# A helical minibinder against a MarR family regulator

A lysine on a loop of the target holds a long, positively charged side chain beside a helical surface of valine, alanine and glycine. This site belongs to a MarR family winged helix-turn-helix transcriptional regulator from Micrococcaceae. All structures and binding outcomes here are computed predictions, not measurements.

Target sequence: MEVIDRLSRASRLSSLGVQKDLRPHGLETWEFDVLVALRGSVAKSPLSPGSLASLCMVSPSAMTNRLNRLFVRGLIRRETDPENRRQQLISLTQEGIALVDVLVVHHEANLQKMLHGLTVPERLDLASLLGKFLRNNGLQAP

Starting minibinder, 65 residues: ERMTADEFMRLADKVFDAWVAAARAADDDDDDDDEESNPKYAELIPFYKHLFIILLRKYIESKKQ

A model of the two together, with the target as the first chain:
Amino acid sequence: MEVIDRLSRASRLSSLGVQKDLRPHGLETWEFDVLVALRGSVAKSPLSPGSLASLCMVSPSAMTNRLNRLFVRGLIRRETDPENRRQQLISLTQEGIALVDVLVVHHEANLQKMLHGLTVPERLDLASLLGKFLRNNGLQAP
Amino acid sequence: ERMTADEFMRLADKVFDAWVAAARAADDDDDDDDEESNPKYAELIPFYKHLFIILLRKYIESKKQ
Repeated sequence: MEVIDRLSRASRLSSLGVQKDLRPHGLETWEFDVLVALRGSVAKSPLSPGSLASLCMVSPSAMTNRLNRLFVRGLIRRETDPENRRQQLISLTQEGIALVDVLVVHHEANLQKMLHGLTVPERLDLASLLGKFLRNNGLQAP
Repeated sequence: ERMTADEFMRLADKVFDAWVAAARAADDDDDDDDEESNPKYAELIPFYKHLFIILLRKYIESKKQ
């Protein structure tokens, strides 16, 4: 009972804080996650949609839809993979990089406020317990 | 000594590599029926993501000076 109540309150606070930081830029949390993954690839190779789906822990079809929306907004570019012409490689545009860098500063500050009372090992333990909880209950849905 | 922007980005790059490795390992292990074989790989993905974001912020802020 107490655990479920605390989860509900924590989830609401986390969602409001994240949305508050992203809303002025017209972004959802999942769009930010994709942009962050691509930001990590800037000094490396462009990423495939499959690699992005794995990094963001979403299905390939969900990732395709997300990439289409980011492409329309001019935040990513697509190039045909020279080794697999059926696959695209994804990277950030200059505008995408600039937006991510602004959002990272705001997002990280909000995360620090929410977590500042927890050490890194405690954050890992909390994440592990929540992951176990979600797996045990998420498998009962669809 | 104070860390430079280049040092923050080098750490961020290493953490990004760990993020990629965790995602790859989690994909390889999800084919088994045993949920407890290697659940730690999937649980590490968001940790490395957040650590990458922290280091990226530090890189960005170190360039503002």

The binder's first helix runs past the target's Lys44, Ala37 and Leu55. Its second helix reaches the target's Asp33 and Val36, then follows the target helix bearing Asp101, Val104, Val105 and Glu108. Each design mutates the incumbent, the best binder so far, and is compared with it.

## The second helix and its surroundings

Design 1, p.Phe8Tyr + p.Ile45Arg + p.Ile60Leu, is expected to be a stronger binder and becomes the incumbent. Arg45 keeps the contact that isoleucine makes with the target's Met57 and adds a hydrogen bond to the backbone of target Ser54. Leu60 retains the target's Asp101 and Val105 and also reaches Val104, while position 8 has no lasting contact in either form. The pose shifts, bringing binder Arg57 against Val104 too. The new contacts plausibly help, but no single mutation can take the credit.

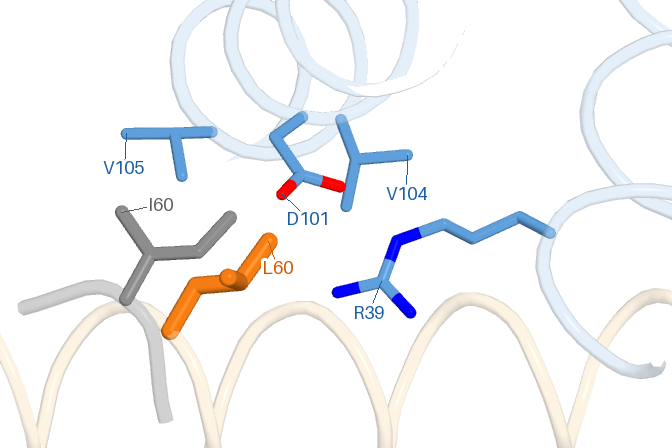
The p.Ile60Leu site with target Asp101, Val104 and Val105; in close-ups the old side chain is gray, the new one orange and the target's residues blue. These views use one predicted model apiece and draw its polar contacts as dashes; the text goes by what most predictions agree on, which may be fewer bonds.

Design 2 carries p.Arg57Thr and is expected to bind about as well as the incumbent, which stays. Arginine lies against the target's Val104 and forms a salt bridge with Glu108. Threonine gives up that bridge, but hydrogen-bonds to the Val104 backbone and touches Val105 and Glu108. The charge pair appears replaceable, perhaps because water weakens exposed salt bridges.

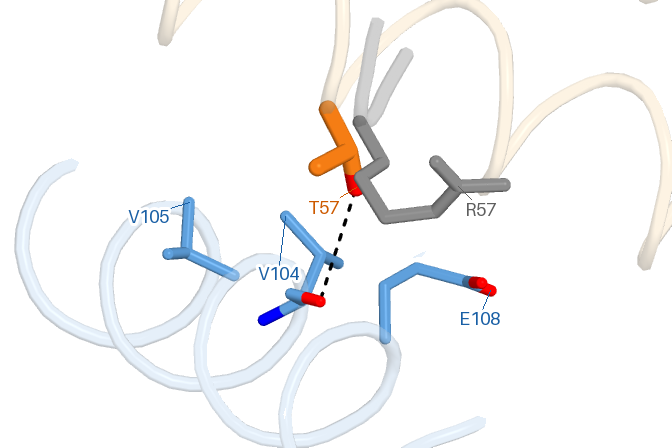
The p.Arg57Thr site beside target Val104, Val105 and Glu108.

With p.Phe47Met + p.Phe52Leu, design 3 is expected to be a much weaker binder. It cannot be placed reliably on the target, so only the old contacts offer clues. Phe47 has no persistent partner, whereas Phe52 covers the target's Val36 and Gly40. Glycine leaves room for a flat ring that leucine may fill poorly, though the change at position 47 could also contribute.

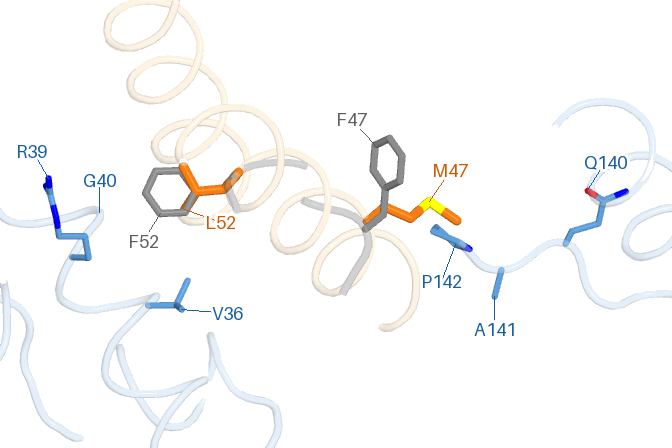
The p.Phe47Met + p.Phe52Leu variant overlaid on the incumbent's pose, with target Val36, Gly40, Gln140 and Pro142.

Design 4, p.Leu60Lys, is expected to be a far weaker binder. Lysine forms a salt bridge with the target's Asp101 but loses leucine's contacts with Val104 and Val105. New contacts elsewhere, from binder Leu44, Tyr48 and Ile53 to target Phe133, Leu134 and His107 respectively, do not compensate. Covering the valines with a nonpolar side chain seems to matter more than pairing with the nearby acid.

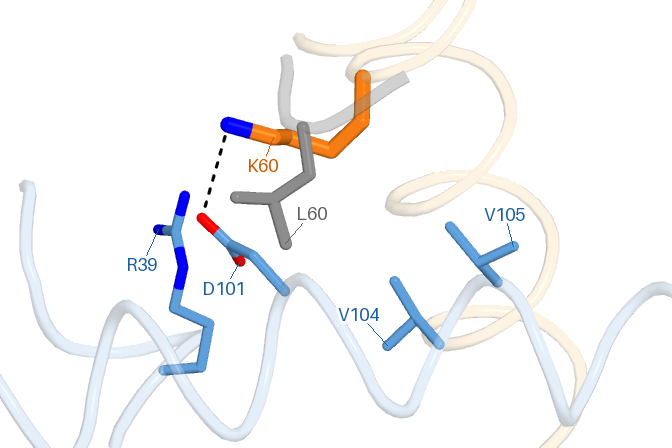
The p.Leu60Lys site with target Asp101, Val104 and Val105.

## Across the two helices

For design 5, p.Phe16Tyr + p.Arg45Glu + p.Tyr59Glu, the expectation is a much weaker binder, with no dependable placement. In the incumbent, Phe16 spans the target's Ala37, Gly40, Ser41 and Lys44, Arg45 bonds to the Ser54 backbone, and Tyr59 only grazes Arg39. Glutamate cannot donate arginine's hydrogen bond, and the new acids make an already acidic binder more negative. Either effect could matter, but this design does not separate the mutations.

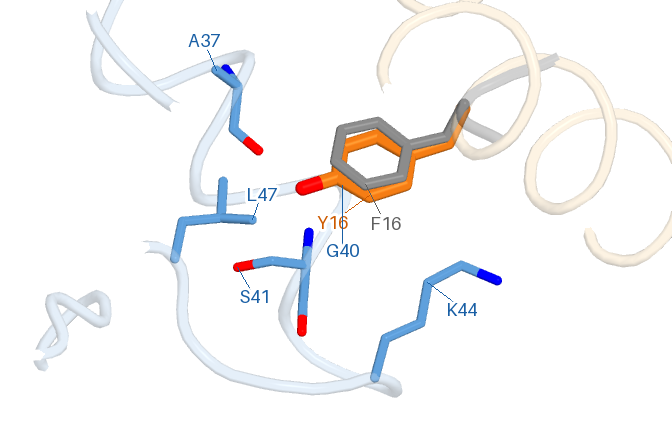
The p.Phe16Tyr site overlaid on the incumbent's pose, with target Ala37, Gly40, Ser41 and Lys44.

Design 6 combines p.Arg45Lys + p.Leu56Phe and is expected to be a far weaker binder. Its position on the target is uncertain. Lysine preserves the charge of Arg45 but lacks the broad guanidinium group, and may miss the backbone of target Ser54. Leu56 sits against the target's Arg39 and Val104, where a rigid ring might be too bulky. Either mutation could be responsible.

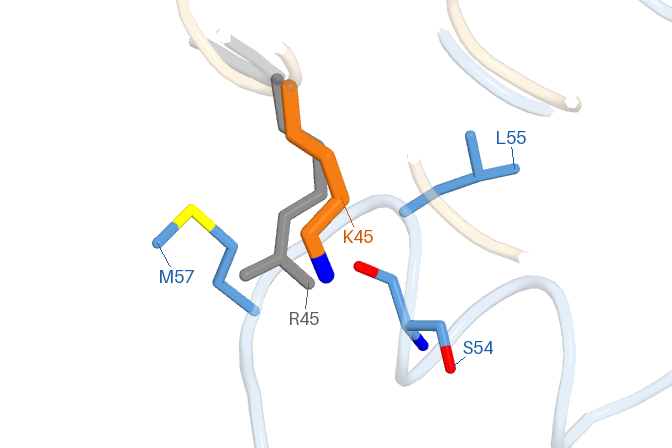
The p.Arg45Lys site superimposed on the incumbent's pose, near target Ser54, Leu55 and Met57.

The single mutation p.Trp19Met, design 7, is expected to give a much weaker binder, and no trustworthy complex emerges. Trp19 rests on the target's Val36, Ala37 and Leu55 and hydrogen-bonds to the Leu55 backbone. Methionine is also hydrophobic, but has neither the broad ring nor the donor nitrogen. Hydrophobicity alone appears insufficient here.

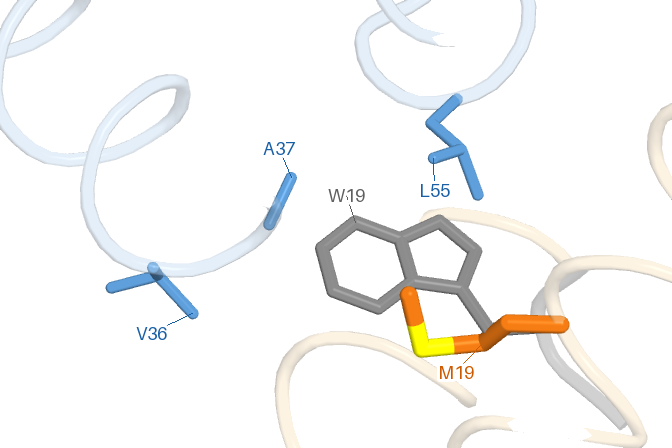
The p.Trp19Met variant laid onto the incumbent's pose, with target Val36, Ala37 and Leu55.

Design 8, p.Asp17Tyr + p.Arg57Asn, is expected to be a far weaker binder and lacks a reliable docking arrangement. It removes the charges that pair Asp17 with target Lys44 and Arg57 with target Glu108. Design 2 tolerates losing the latter bridge, so suspicion leans toward position 17, although asparagine is also poor at stabilizing a helix.

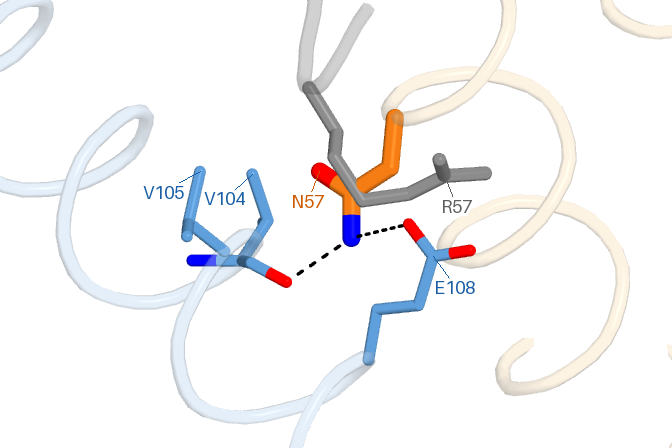
The p.Arg57Asn site beside target Val104, Val105 and Glu108.

Pairing p.Trp19Val + p.Ile53Tyr in design 9 is expected to make a much weaker binder, again without a credible pose. Valine removes the ring and hydrogen bond donor of Trp19, a loss that design 7 suggests could be enough by itself. Ile53 nestles among the target's Phe32, Val36 and Val104. Tyrosine might crowd that hydrophobic patch, but its own effect is unknown.

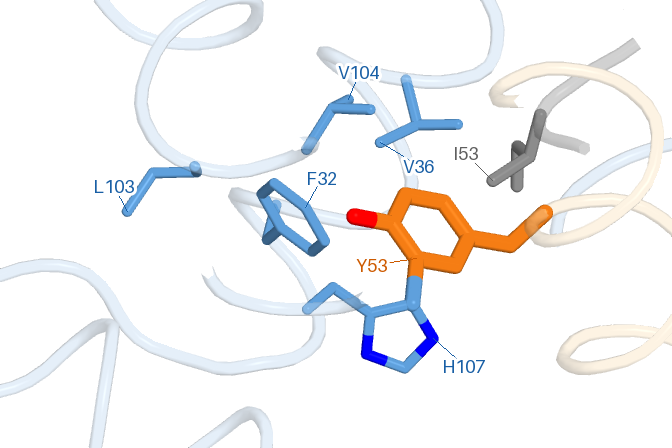
The p.Ile53Tyr site with target Phe32, Val36, Val104 and His107.

## The charged margins at Glu108 and Lys44

Design 10, p.Lys40Gln + p.Arg57Ser, is expected to be a stronger binder and takes over as incumbent. Ser57 keeps contact with the target's Val104 and Glu108 without arginine's salt bridge, and binder position 40 has no consistent partner before or after. The contacts do not explain the gain or assign it to either mutation. They do agree with design 2 that a small hydroxyl side chain fits at position 57.

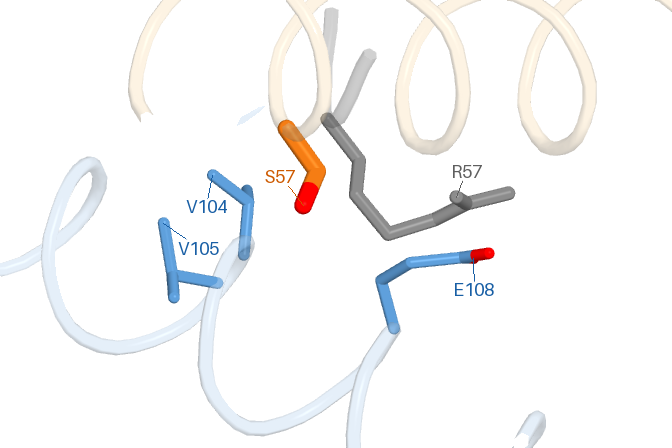
The p.Arg57Ser site facing target Val104, Val105 and Glu108.

Design 11 introduces p.Asp17Glu, with no appreciable change in expected binding, so the incumbent stands. Both acids form a salt bridge with the target's Lys44. The flexible lysine can presumably accommodate the extra methylene group.

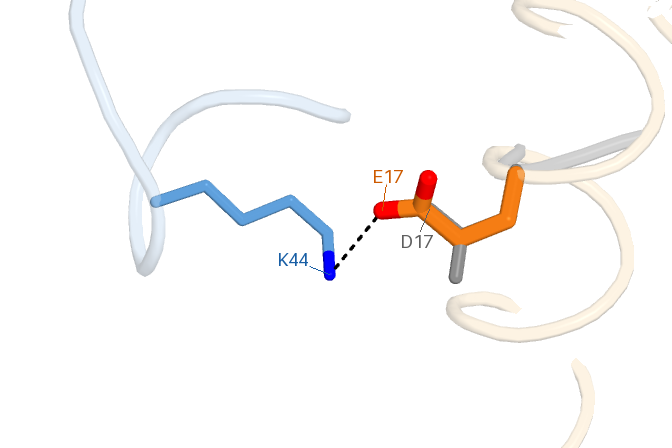
The p.Asp17Glu site and target Lys44, with the old binder overlaid on the new pose.

With p.Ile54Lys, design 12 is expected to be a stronger binder and is the new incumbent. Isoleucine lies against the target's Glu108, while lysine only brushes it and forms no salt bridge. Direct contacts therefore do not account for the gain. One possibility is that a positive, water-compatible side chain suits this acidic margin better than a hydrophobic one.

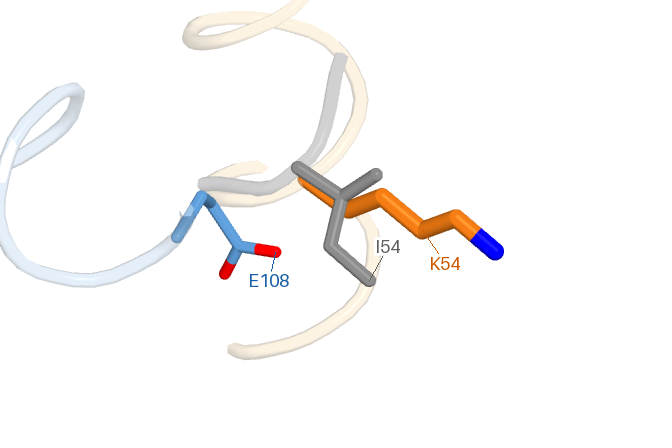
The p.Ile54Lys site next to target Glu108.

## The surface around Ala37 and Leu55

Design 13 carries p.Phe16Tyr alone and is expected to bind much like the incumbent, which is retained. Tyrosine keeps the ring's contacts with target Ala37, Gly40, Ser41 and Lys44 and adds a hydrogen bond to the Ala37 backbone. Elsewhere, binder Asp13 gains a salt bridge with Lys44, and binder Glu61 loses contact with target Val105. The new bond may merely repay the cost of taking a hydroxyl out of water. This tolerance suggests that the glutamates are the likelier problem in design 5.

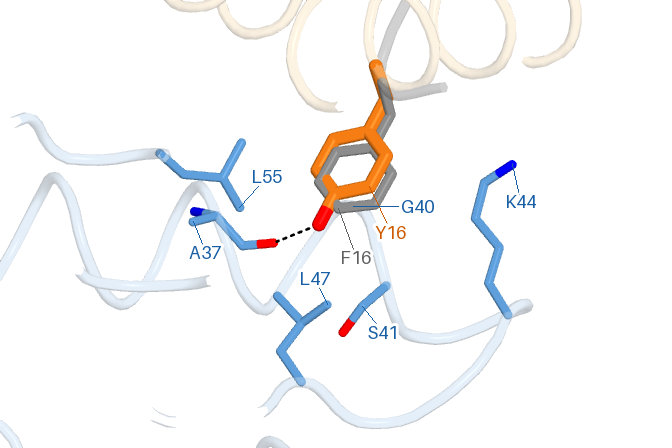
The p.Phe16Tyr site with target Ala37, Gly40, Ser41 and Lys44.

Design 14, p.Trp19Phe, is expected to be a far weaker binder. The smaller ring still touches the target's Leu55, but loses Val36, Ala37 and the backbone hydrogen bond. Binder Val20 picks up Leu55, while binder Phe16, Ala23 and Pro46 part from target Ser41, Ser54 and Met57 respectively. Together with the methionine and valine variants, this suggests that tryptophan's size and donor nitrogen help seat the surrounding interface.

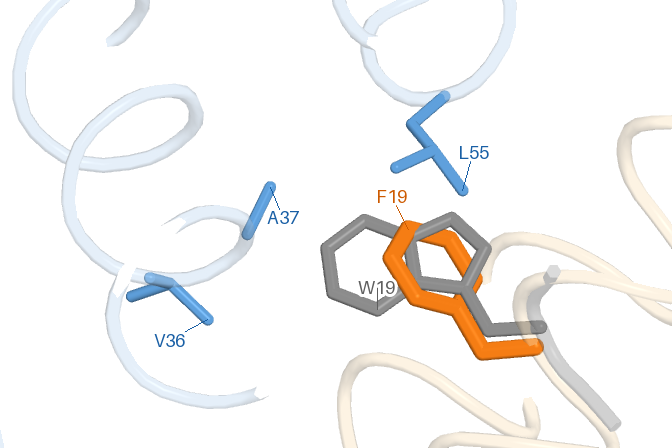
The p.Trp19Phe site with target Val36, Ala37 and Leu55.

A combination of p.Phe16Val + p.Asp27Ser + p.Ser57His, design 15, is expected to be a much weaker binder and has no well-defined pose. Valine is probably too short to cover the target from Ala37 to Lys44 as Phe16 does. Serine may not reproduce the hydrogen bond from Asp27 to target Ser54, and histidine adds bulk beside target Val104 and Glu108. Their separate contributions are unresolved.

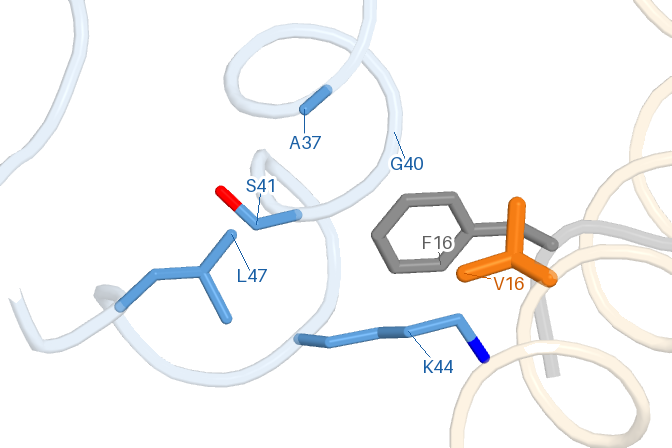
The p.Phe16Val site overlaid on the incumbent's pose, with target Ala37, Gly40, Ser41 and Lys44.

## The flanks at Asp33 and Arg39

Design 16, p.Asp13Trp + p.Lys49Glu, is expected to be a far weaker binder. Trp13 touches the target's Lys44, as aspartate does. At position 49, however, a salt bridge with target Asp33 gives way to neighbouring negative charges. The pose shifts: binder Phe16 leaves Lys44, and binder Trp19 loses target Ala37 and its hydrogen bond to Leu55. Repulsion is a plausible cause, though the bulk of Trp13 may share the blame.

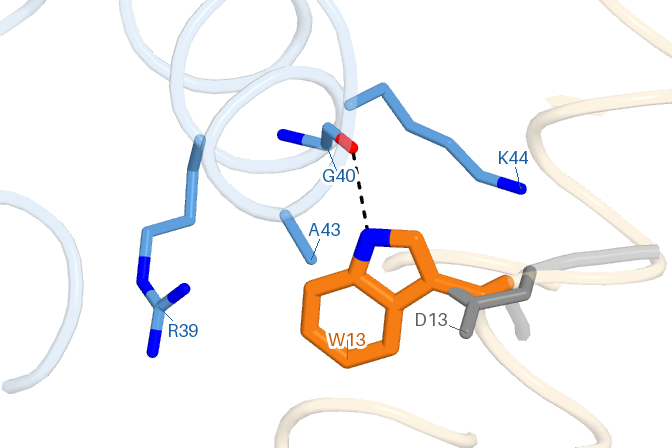
The p.Asp13Trp site near target Arg39, Gly40, Ala43 and Lys44.

For p.Leu56Asn + p.Ser57Val, design 17, the expectation is a weaker binder, so the incumbent remains. Leu56 sits against the target's Arg39 and Val104, whereas asparagine makes only glancing contact with them and Asp101. Val57 keeps serine's partners, target Val104 and Glu108, but binder Leu60 and Glu61 both lose target Val105. Reduced nonpolar coverage at position 56 is the likelier explanation, although it is not isolated.

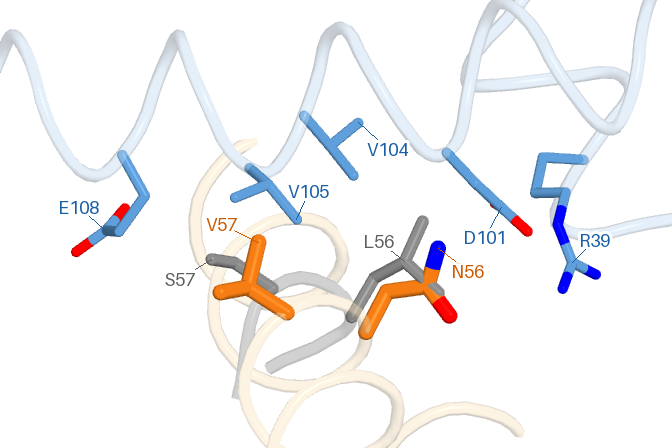
The p.Leu56Asn + p.Ser57Val sites with target Arg39, Asp101, Val104, Val105 and Glu108.

## The assembled interface

The best overall is design 12, which carries p.Phe8Tyr + p.Lys40Gln + p.Ile45Arg + p.Ile54Lys + p.Arg57Ser + p.Ile60Leu relative to the start. It is expected to be a much stronger binder than the starting design, and its interface is predicted with confidence. In this complex, binder Gln40 and Phe47 also touch the target's Gln140 and Pro142 respectively.

Final sequence: ERMTADEYMRLADKVFDAWVAAARAADDDDDDDDEESNPQYAELRPFYKHLFIKLLSKYLESKKQ

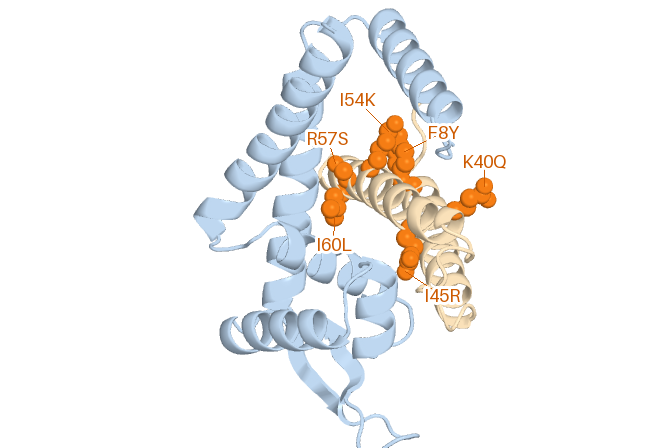
The whole final complex, with the target pale blue, the binder pale orange and side chains that differ from the start as orange spheres.

## What the target wants

The predictions favor tryptophan at binder position 19, covering the target's Val36 and Ala37 and bonding to the Leu55 backbone, with phenylalanine or tyrosine at position 16 over Gly40. Along the second helix, they favor nonpolar coverage of the target's Val36, Val104 and Val105 by Phe52, Ile53, Leu56 and Leu60. The evidence is most direct at position 60, since the others change only in combinations.

Around this core, the favored designs pair either acid at position 17 with target Lys44, Lys49 with target Asp33, and Arg45 and Asp27 with target Ser54. Near target Glu108, they favor lysine at position 54 and accept serine or threonine at position 57, with no salt bridge required.

The predictions argue against shrinking Trp19 or trading the nonpolar contacts of Leu60 for a charge pair. Less directly, they also discourage an acid facing target Asp33, a polar residue at position 56, and loss of the rings at positions 16 and 52.